Target, a bacterial helix-turn-helix domain protein: MTAPNEKDIRKKFGERLRYLRGIYKLSQEDLAHLCDLDRSYIGGVERGERNVSLLNIKKIADALSISPREFFDE

Starting nanobody, numbered sequentially along its chain: QVQLVESGGGLVQAGGSLRLSCAASGRTSDLFLMGWFRQAQGKEREFVATIRLPDGYTYYTNSVKGRFTISRDDATNTVYLQMNSLKPEDTAIYYCAAGEPRPGRSPYSESYYAYWGQGTQVTVSS

Backbone model:
């Protein structure tokens, strides 16, 4: 069972990732290709269903050419 | 094609302020980043600041944070660099730069930017 704070954190990250992907006009599959990750993994992260790893946060940030900090900016 | 025209450079005493402007014209609808690099005599050109046009997110090099502010006017395709608390070390030719979306390239890197202005001189006297 996921604690409420953990689910909120995953949901917030996923919403932020979806937003950032959207400003680059990338599909989930496009982003997955850039990150060398599965599309289903990206989709799950965006829906808040996965606890994204530190290494995958870096892969995604690099693919988007952003600082990882942007995932946590409000 | 995109053309960039800088203005606002000049001579100012240390502690003073200048505002640089960069107007973009031509096929500007695909631009994603617009920003500023600078080159001091005898040194490599370095990143100063850039703004991400779709959402206004800004990037700054550490030495200018808190002193320089990049902003934009979407109606005129113009970006501004407000430079406050200027130091002699800020003396350089300032170049406007713009680029289209390039996932996988750093917004701090010159290689992101395909379009460049002619440069405007900023000289800060002690």
């Amino acid at each position: 069972m996921t604690a409420p704070n953990e689910k909120d954190i995953r949901k917030k990250f996923g919403e932020r990732l979806r937003y950032l992907r959207g400003i680059y006009k990338l599909s989930q599959e496009d982003l997955a290709h850039l990150c060398d990750l599965d599309r289903s993994y990206i989709g799950g992260v965006e829906r808040g269903e996965r606890n994204v790893s530190l290494l995958n946060i870096k892969k995604i940030a690099d693919a988007l050419s952003i600082s990882p900090r942007e995932f946590f900016d409000e | 094609q995109v053309q960039l025209v800088e203005s606002g450079g000049g001579l100012v005493q240390a502690g003073g302020s200048l505002r640089l402007s960069c107007a973009a014209s031509g096929r500007t609808s695909d631009l994603f980043l617009m920003g500023w690099f600078r080159q001091a005599q005898g040194k490599e050109r370095e990143f100063v600041a850039t703004i991400r046009l779709p959402d206004g997110y800004t990037y700054y090099t550490n030495s200018v944070k808190g002193r320089f502010t990049i902003s934009r006017d979407d109606a005129t395709n113009t970006v501004y660099l407000q430079m406050n608390s200027l130091k002699p070390e800020d003396t350089a030719i300032y170049y406007c730069a713009a680029g289209e979306p390039r996932p996988g390239r750093s917004p701090y890197s010159e290689s992101y930017y395909a379009y460049w202005g002619q440069g405007t001189q900023v000289t800060v006297s002690s």

Nothing here was measured: every structure and every effect on binding is a computed prediction.

## Round 1: Positions 32 and 104

What do Phe32 to Lys and Gly104 to Tyr together do to affinity for the target?

Prediction: They lower it. In the template, the starting nanobody, Phe32 in CDR1 rests against the target's Ile23 and Tyr24, while the backbone of Gly104 in CDR3 hydrogen-bonds to the target's Ala63 and Ser65. The variant cannot be placed reliably, and either mutation could be responsible.

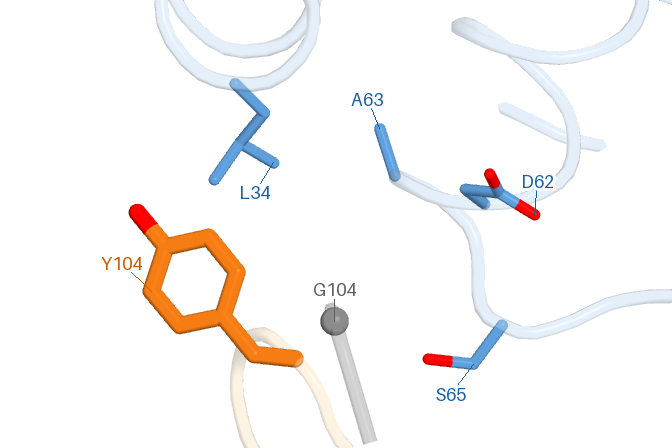
Gly104 to Tyr, overlaid on the template's pose near target Leu34, Asp62, Ala63 and Ser65, with the old residue gray, the new orange and the target blue. In every panel, a dashed line is a polar contact in that particular model; only those that persist from model to model count as bonds in the text.

## Round 2: Position 57

What is the binding consequence of Tyr57 to Ser?

Prediction: Reduced binding. Tyr57 in CDR2 lies against the target's Glu70 and hydrogen-bonds to its Asp73. Serine is probably too short to do either, and no dependable pose emerges.

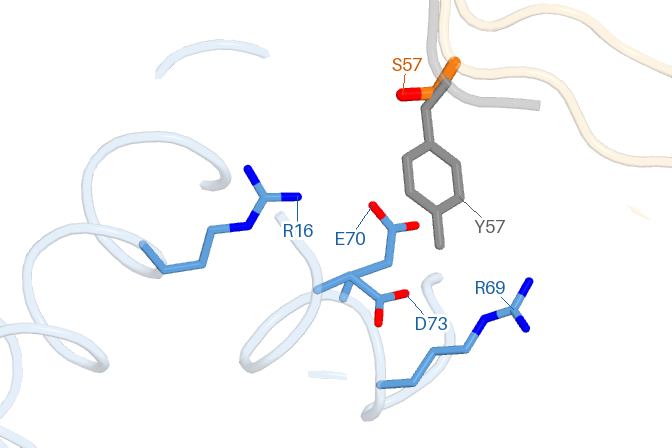
Tyr57 to Ser near target Arg16, Arg69, Glu70 and Asp73.

## Round 3: Positions 57 and 104

Would Tyr57 to Arg with Gly104 to Arg make a stronger or a weaker candidate?

Prediction: Neither; it seems equivalent. Arg57 forms salt bridges with the target's Glu70 and Asp73 but also approaches its Arg16 and Arg69, so attraction and repulsion may cancel. Arg104 keeps the backbone hydrogen bonds and adds contacts with target Leu34 and Ala63. The template stays.

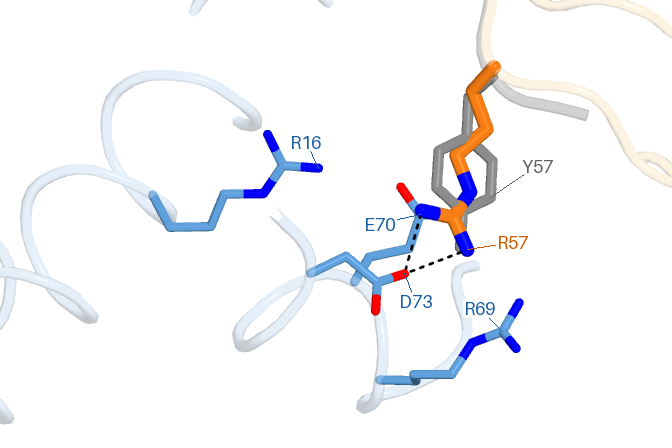
Tyr57 to Arg near target Arg16, Arg69, Glu70 and Asp73.

## Round 4: Positions 32 and 57

Can a variant with Phe32 to Trp and Tyr57 to Asn out-bind the template?

Prediction: No, it falls short. Its placement is uncertain. Tryptophan may crowd the target's Ile23 and Tyr24, or asparagine may cover its Glu70 less well than tyrosine does.

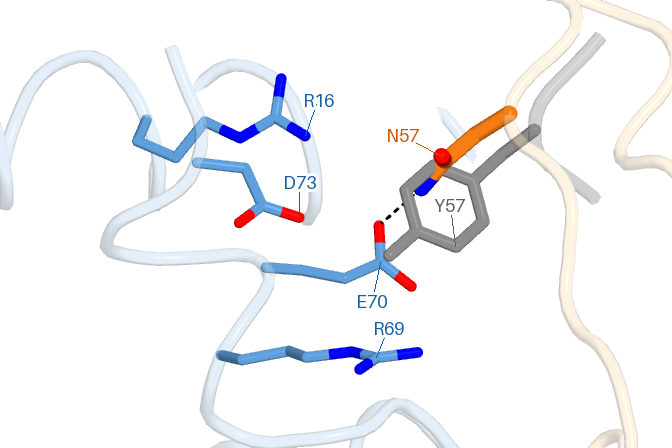
Tyr57 to Asn near target Arg16, Arg69, Glu70 and Asp73.

## Round 5: Position 101

Does Pro101 to Ile strengthen the binder's hold on the target?

Prediction: Yes, it strengthens binding. This CDR3 proline has no lasting target contact, whereas isoleucine settles against target Tyr24 and Lys25, plausibly burying more nonpolar surface. The binder's Arg52 also trades its contact with Ile23 for a hydrogen bond to Tyr24. This variant becomes the template.

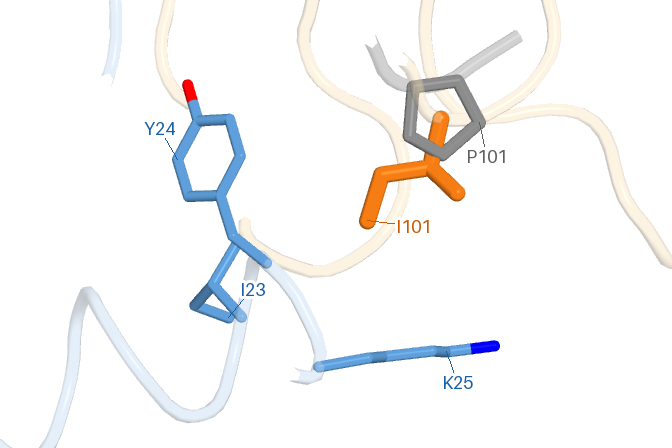
Pro101 to Ile near target Ile23, Tyr24 and Lys25.

## Round 6: Position 52

What does Arg52 to Glu do to affinity?

Prediction: It lowers it sharply. Arg52 in CDR2, although near the target's Arg16, hydrogen-bonds to target Tyr24 and forms a salt bridge with Glu70. Reversing the charge likely turns that bridge into repulsion, and the variant finds no convincing pose.

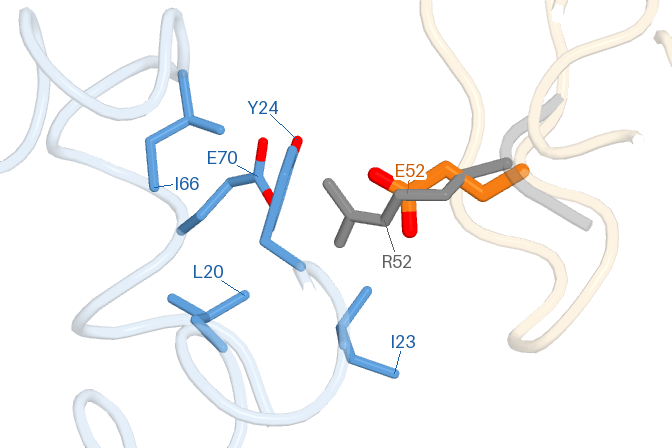
Arg52 to Glu, overlaid on the template's pose near target Leu20, Ile23, Tyr24, Ile66 and Glu70.

## Round 7: Position 59

How does Tyr59 to Trp affect binding?

Prediction: Binding is enhanced. Tyr59 in CDR2 hydrogen-bonds to the target's Glu70, while tryptophan only grazes Glu70 and Tyr24. The binder's Arg52 regains contact with target Ile23, and its Tyr57 loses the bond to Asp73. These contacts do not clearly explain the gain. Trp59 joins the template.

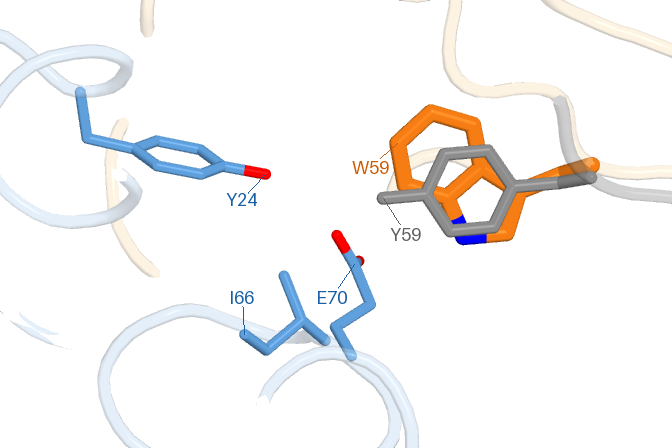
Tyr59 to Trp near target Tyr24, Ile66 and Glu70.

## Round 8: Position 32

Would Phe32 to Leu make a stronger or a weaker candidate?

Prediction: Much weaker, it seems. Phenylalanine spans the target's Ile23 and Tyr24, but leucine reaches only Tyr24. The binder's Asp55 also loses its hydrogen bond to target Tyr19, and new contacts with target Arg69 and Leu34 do not compensate. Being hydrophobic is apparently not enough here.

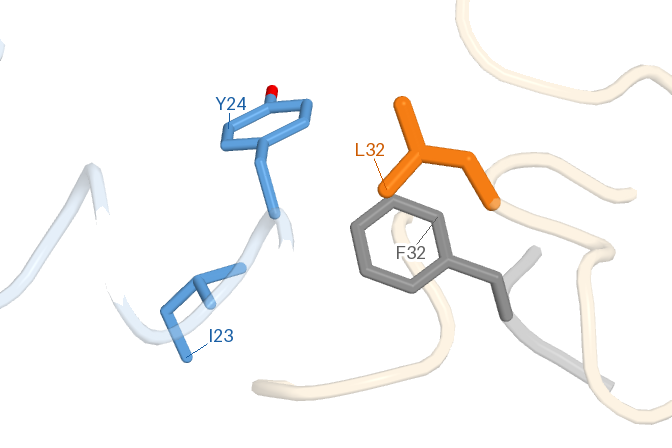
Phe32 to Leu near target Ile23 and Tyr24.

## Round 9: Position 114

Can the Ala114 to Lys variant out-bind the template?

Prediction: No, it ties. Neither residue makes a persistent target contact from this CDR3 position, so the added charge presumably has no partner. Ala114 stays.

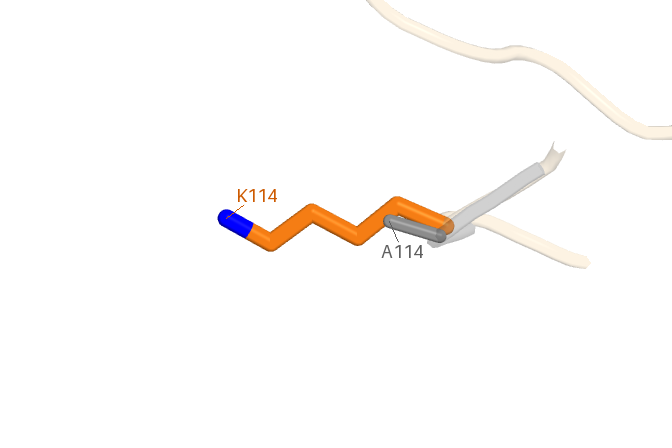
Ala114 to Lys, with no target residue close enough to draw.

## Round 10: Positions 55 and 101

Do Asp55 to Trp and Ile101 to Val strengthen the binder's hold?

Prediction: No, binding gets far weaker. Asp55 in CDR2 hydrogen-bonds to the target's Tyr19 and touches its Ile23, a spot where tryptophan may be too bulky. Valine may also reach target Tyr24 and Lys25 less well than isoleucine. No trustworthy pose is available to check either idea.

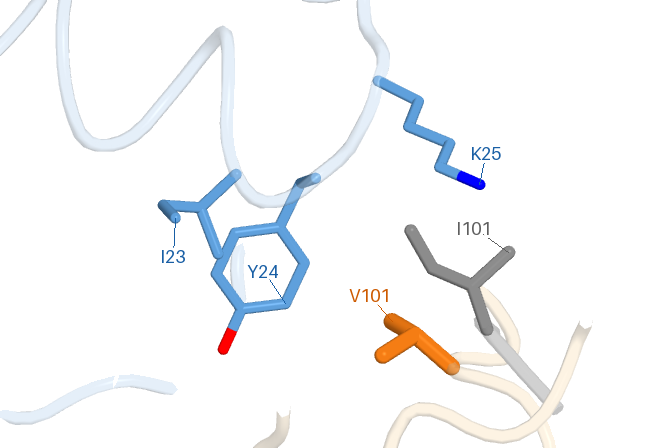
Ile101 to Val, overlaid on the template's pose near target Ile23, Tyr24 and Lys25.

## Round 11: Positions 101 and 104

What do Ile101 to Val and Gly104 to Thr do to affinity?

Prediction: They lower it greatly, leaving the pose unresolved. Valine's recurrence makes it a suspect, but it is never tested alone. Branched threonine could equally distort the binder backbone that bonds to target Ala63 and Ser65.

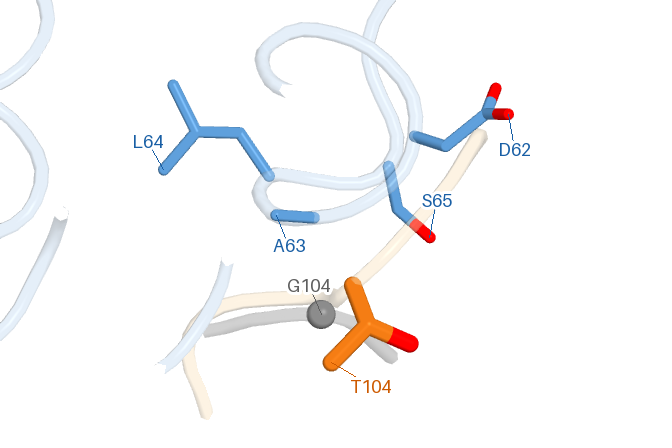
Gly104 to Thr, overlaid on the template's pose near target Asp62, Ala63, Leu64 and Ser65.

## Round 12: Positions 57 and 102

What is the binding consequence of Tyr57 to His with Arg102 to Ile?

Prediction: Enhanced binding. Histidine keeps a ring against the target's Glu70, and CDR3 position 102 has no stable target contact before or after. The binder actually loses the hydrogen bonds from Asp55 to target Tyr19 and from Gly104 to Ala63, so the contacts leave the gain unexplained. Neither mutation can be credited alone, and both enter the template.

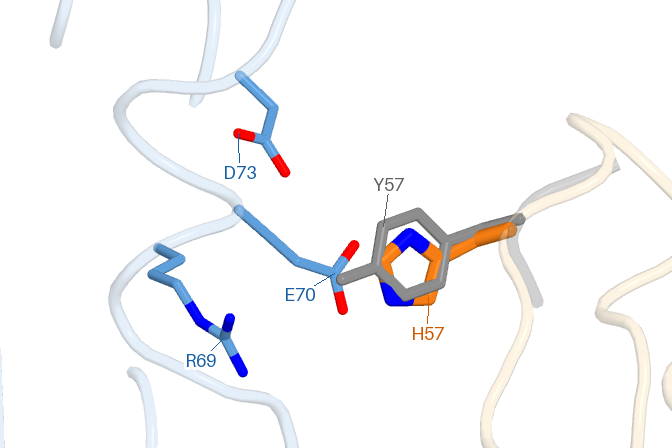
Tyr57 to His near target Arg69, Glu70 and Asp73.

## Round 13: Position 104

Would Gly104 to His make a stronger or a weaker candidate?

Prediction: Weaker, it seems. Yet histidine keeps the backbone bond to target Ser65, restores the one to Ala63 and touches Leu34, while the binder's Arg105 also bonds to Ser65. The contacts do not account for the decline, a reminder that adding contacts need not improve a design.

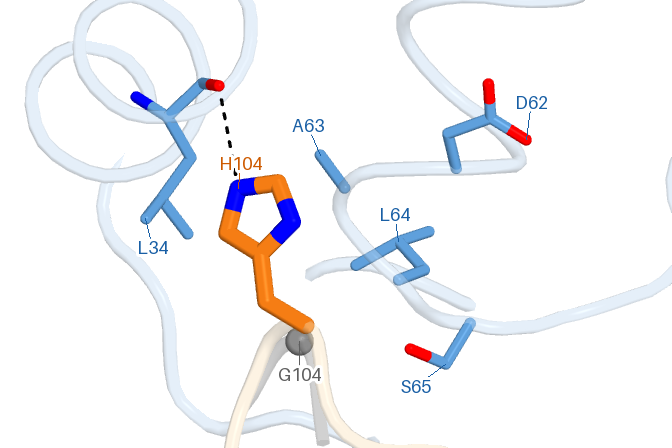
Gly104 to His near target Leu34, Asp62, Ala63, Leu64 and Ser65.

## Round 14: Positions 55 and 107

Can a variant with Asp55 to Asn and Pro107 to Gly out-bind the template?

Prediction: No, it falls far short. Asp55 touches the target's Ile23 and sits near its Glu70, while Pro107 in CDR3 just brushes target Ser65. Asparagine should ease repulsion from Glu70, yet the variant has no reliable placement. Aspartate may help position the neighbouring Arg52, or glycine may loosen CDR3.

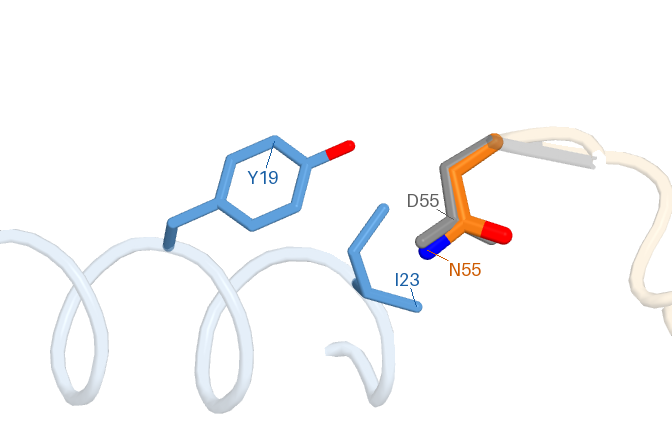
Asp55 to Asn, overlaid on the template's pose near target Tyr19 and Ile23.

## Round 15: Position 32

Does Phe32 to Val strengthen the binder's hold?

Prediction: No, binding gets much weaker, and the pose becomes uncertain. Valine is smaller still than leucine and probably cannot cover the target's Ile23 and Tyr24 as the flat ring does.

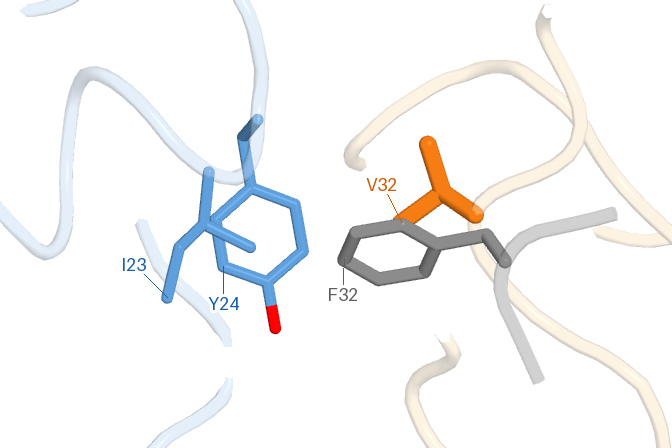
Phe32 to Val near target Ile23 and Tyr24.

## Round 16: Positions 32 and 52

What do Phe32 to Leu and Arg52 to Phe do to affinity?

Prediction: They lower it steeply, with no credible pose. Both original residues touch the target's Ile23 and Tyr24. Leu32 was already costly alone, and Phe52 can supply neither arginine's hydrogen bond to Tyr24 nor its salt bridge to target Glu70.

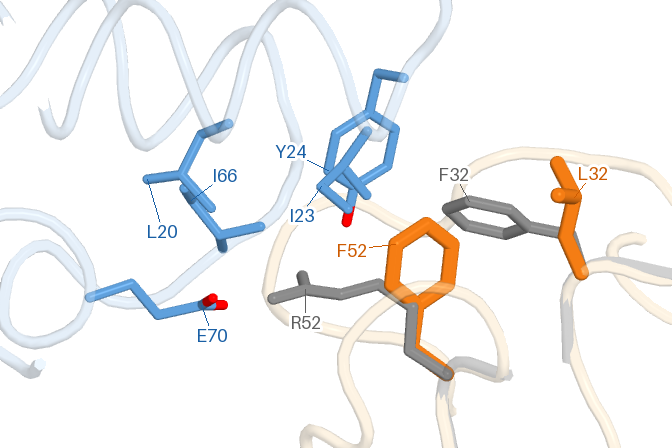
Arg52 to Phe and Phe32 to Leu, overlaid on the template's pose near target Leu20, Ile23, Tyr24, Ile66 and Glu70.

## Round 17: Position 59

How does Trp59 to Thr affect binding?

Prediction: Binding is reduced. Threonine loses tryptophan's light contact with the target's Tyr24 and Glu70, and the binder's Arg52 no longer nestles against Tyr24. The large ring may act partly by supporting Arg52, which would also fit its advantage over tyrosine.

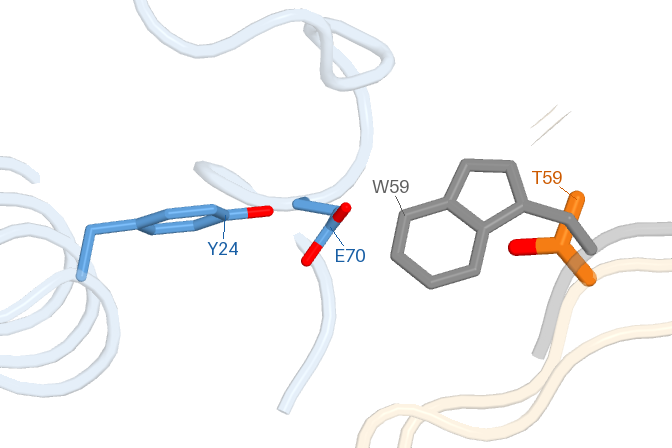
Trp59 to Thr near target Tyr24 and Glu70.

## Round 18: Positions 55 and 101

Would Asp55 to Trp with Ile101 to His make a stronger or a weaker candidate?

Prediction: Far weaker, it seems, and it cannot be placed with confidence. Tryptophan may crowd the target's Ile23, or polar histidine may suit its Tyr24 and Lys25 less well than isoleucine. The two effects cannot be separated.

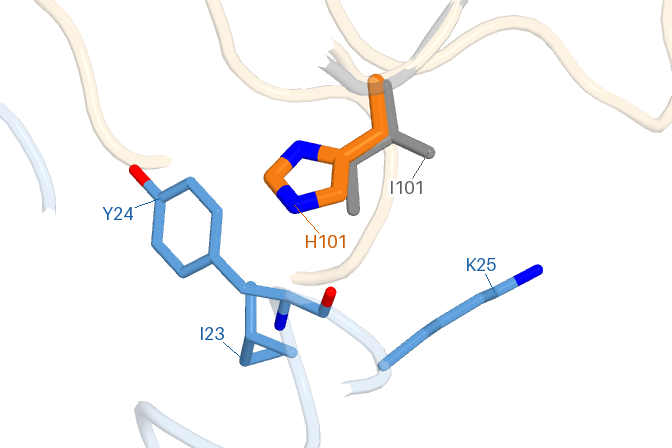
Ile101 to His, overlaid on the template's pose near target Ile23, Tyr24 and Lys25.

## The resulting design

The best design is the template from round 12, carrying Tyr57 to His, Tyr59 to Trp, Pro101 to Ile and Arg102 to Ile. It is predicted to bind far better than the starting nanobody, with a confidently modelled interface.

Its sequence: QVQLVESGGGLVQAGGSLRLSCAASGRTSDLFLMGWFRQAQGKEREFVATIRLPDGHTWYTNSVKGRFTISRDDATNTVYLQMNSLKPEDTAIYYCAAGEIIPGRSPYSESYYAYWGQGTQVTVSS

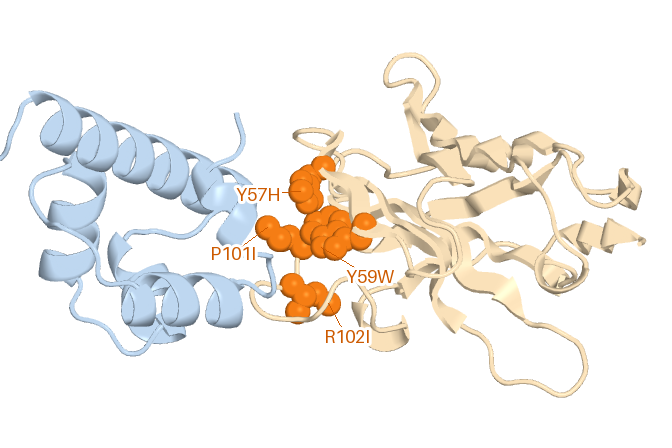
The whole final complex, with the target pale blue, the binder pale orange and side chains that differ from the start as orange spheres.

## What this target wants

The predictions favor covering the target's helical Ile23 and Tyr24 with phenylalanine at binder position 32, and its Tyr24 and Lys25 with hydrophobic isoleucine at 101. They favor arginine at 52, linking target Tyr24 to Glu70, with bulky tryptophan at 59 and a side chain at 57, such as histidine, that can lie against Glu70. The binder's Pro103 meets target Leu26, and Gly104 bonds to Ser65 through its backbone; no replacement tried at 104 improves the design. Asp55, against target Ile23, is safest retained, though it was only changed alongside other mutations.

The predictions argue against smaller aliphatic residues at 32, a negative charge at 52, and short side chains at 57 or 59.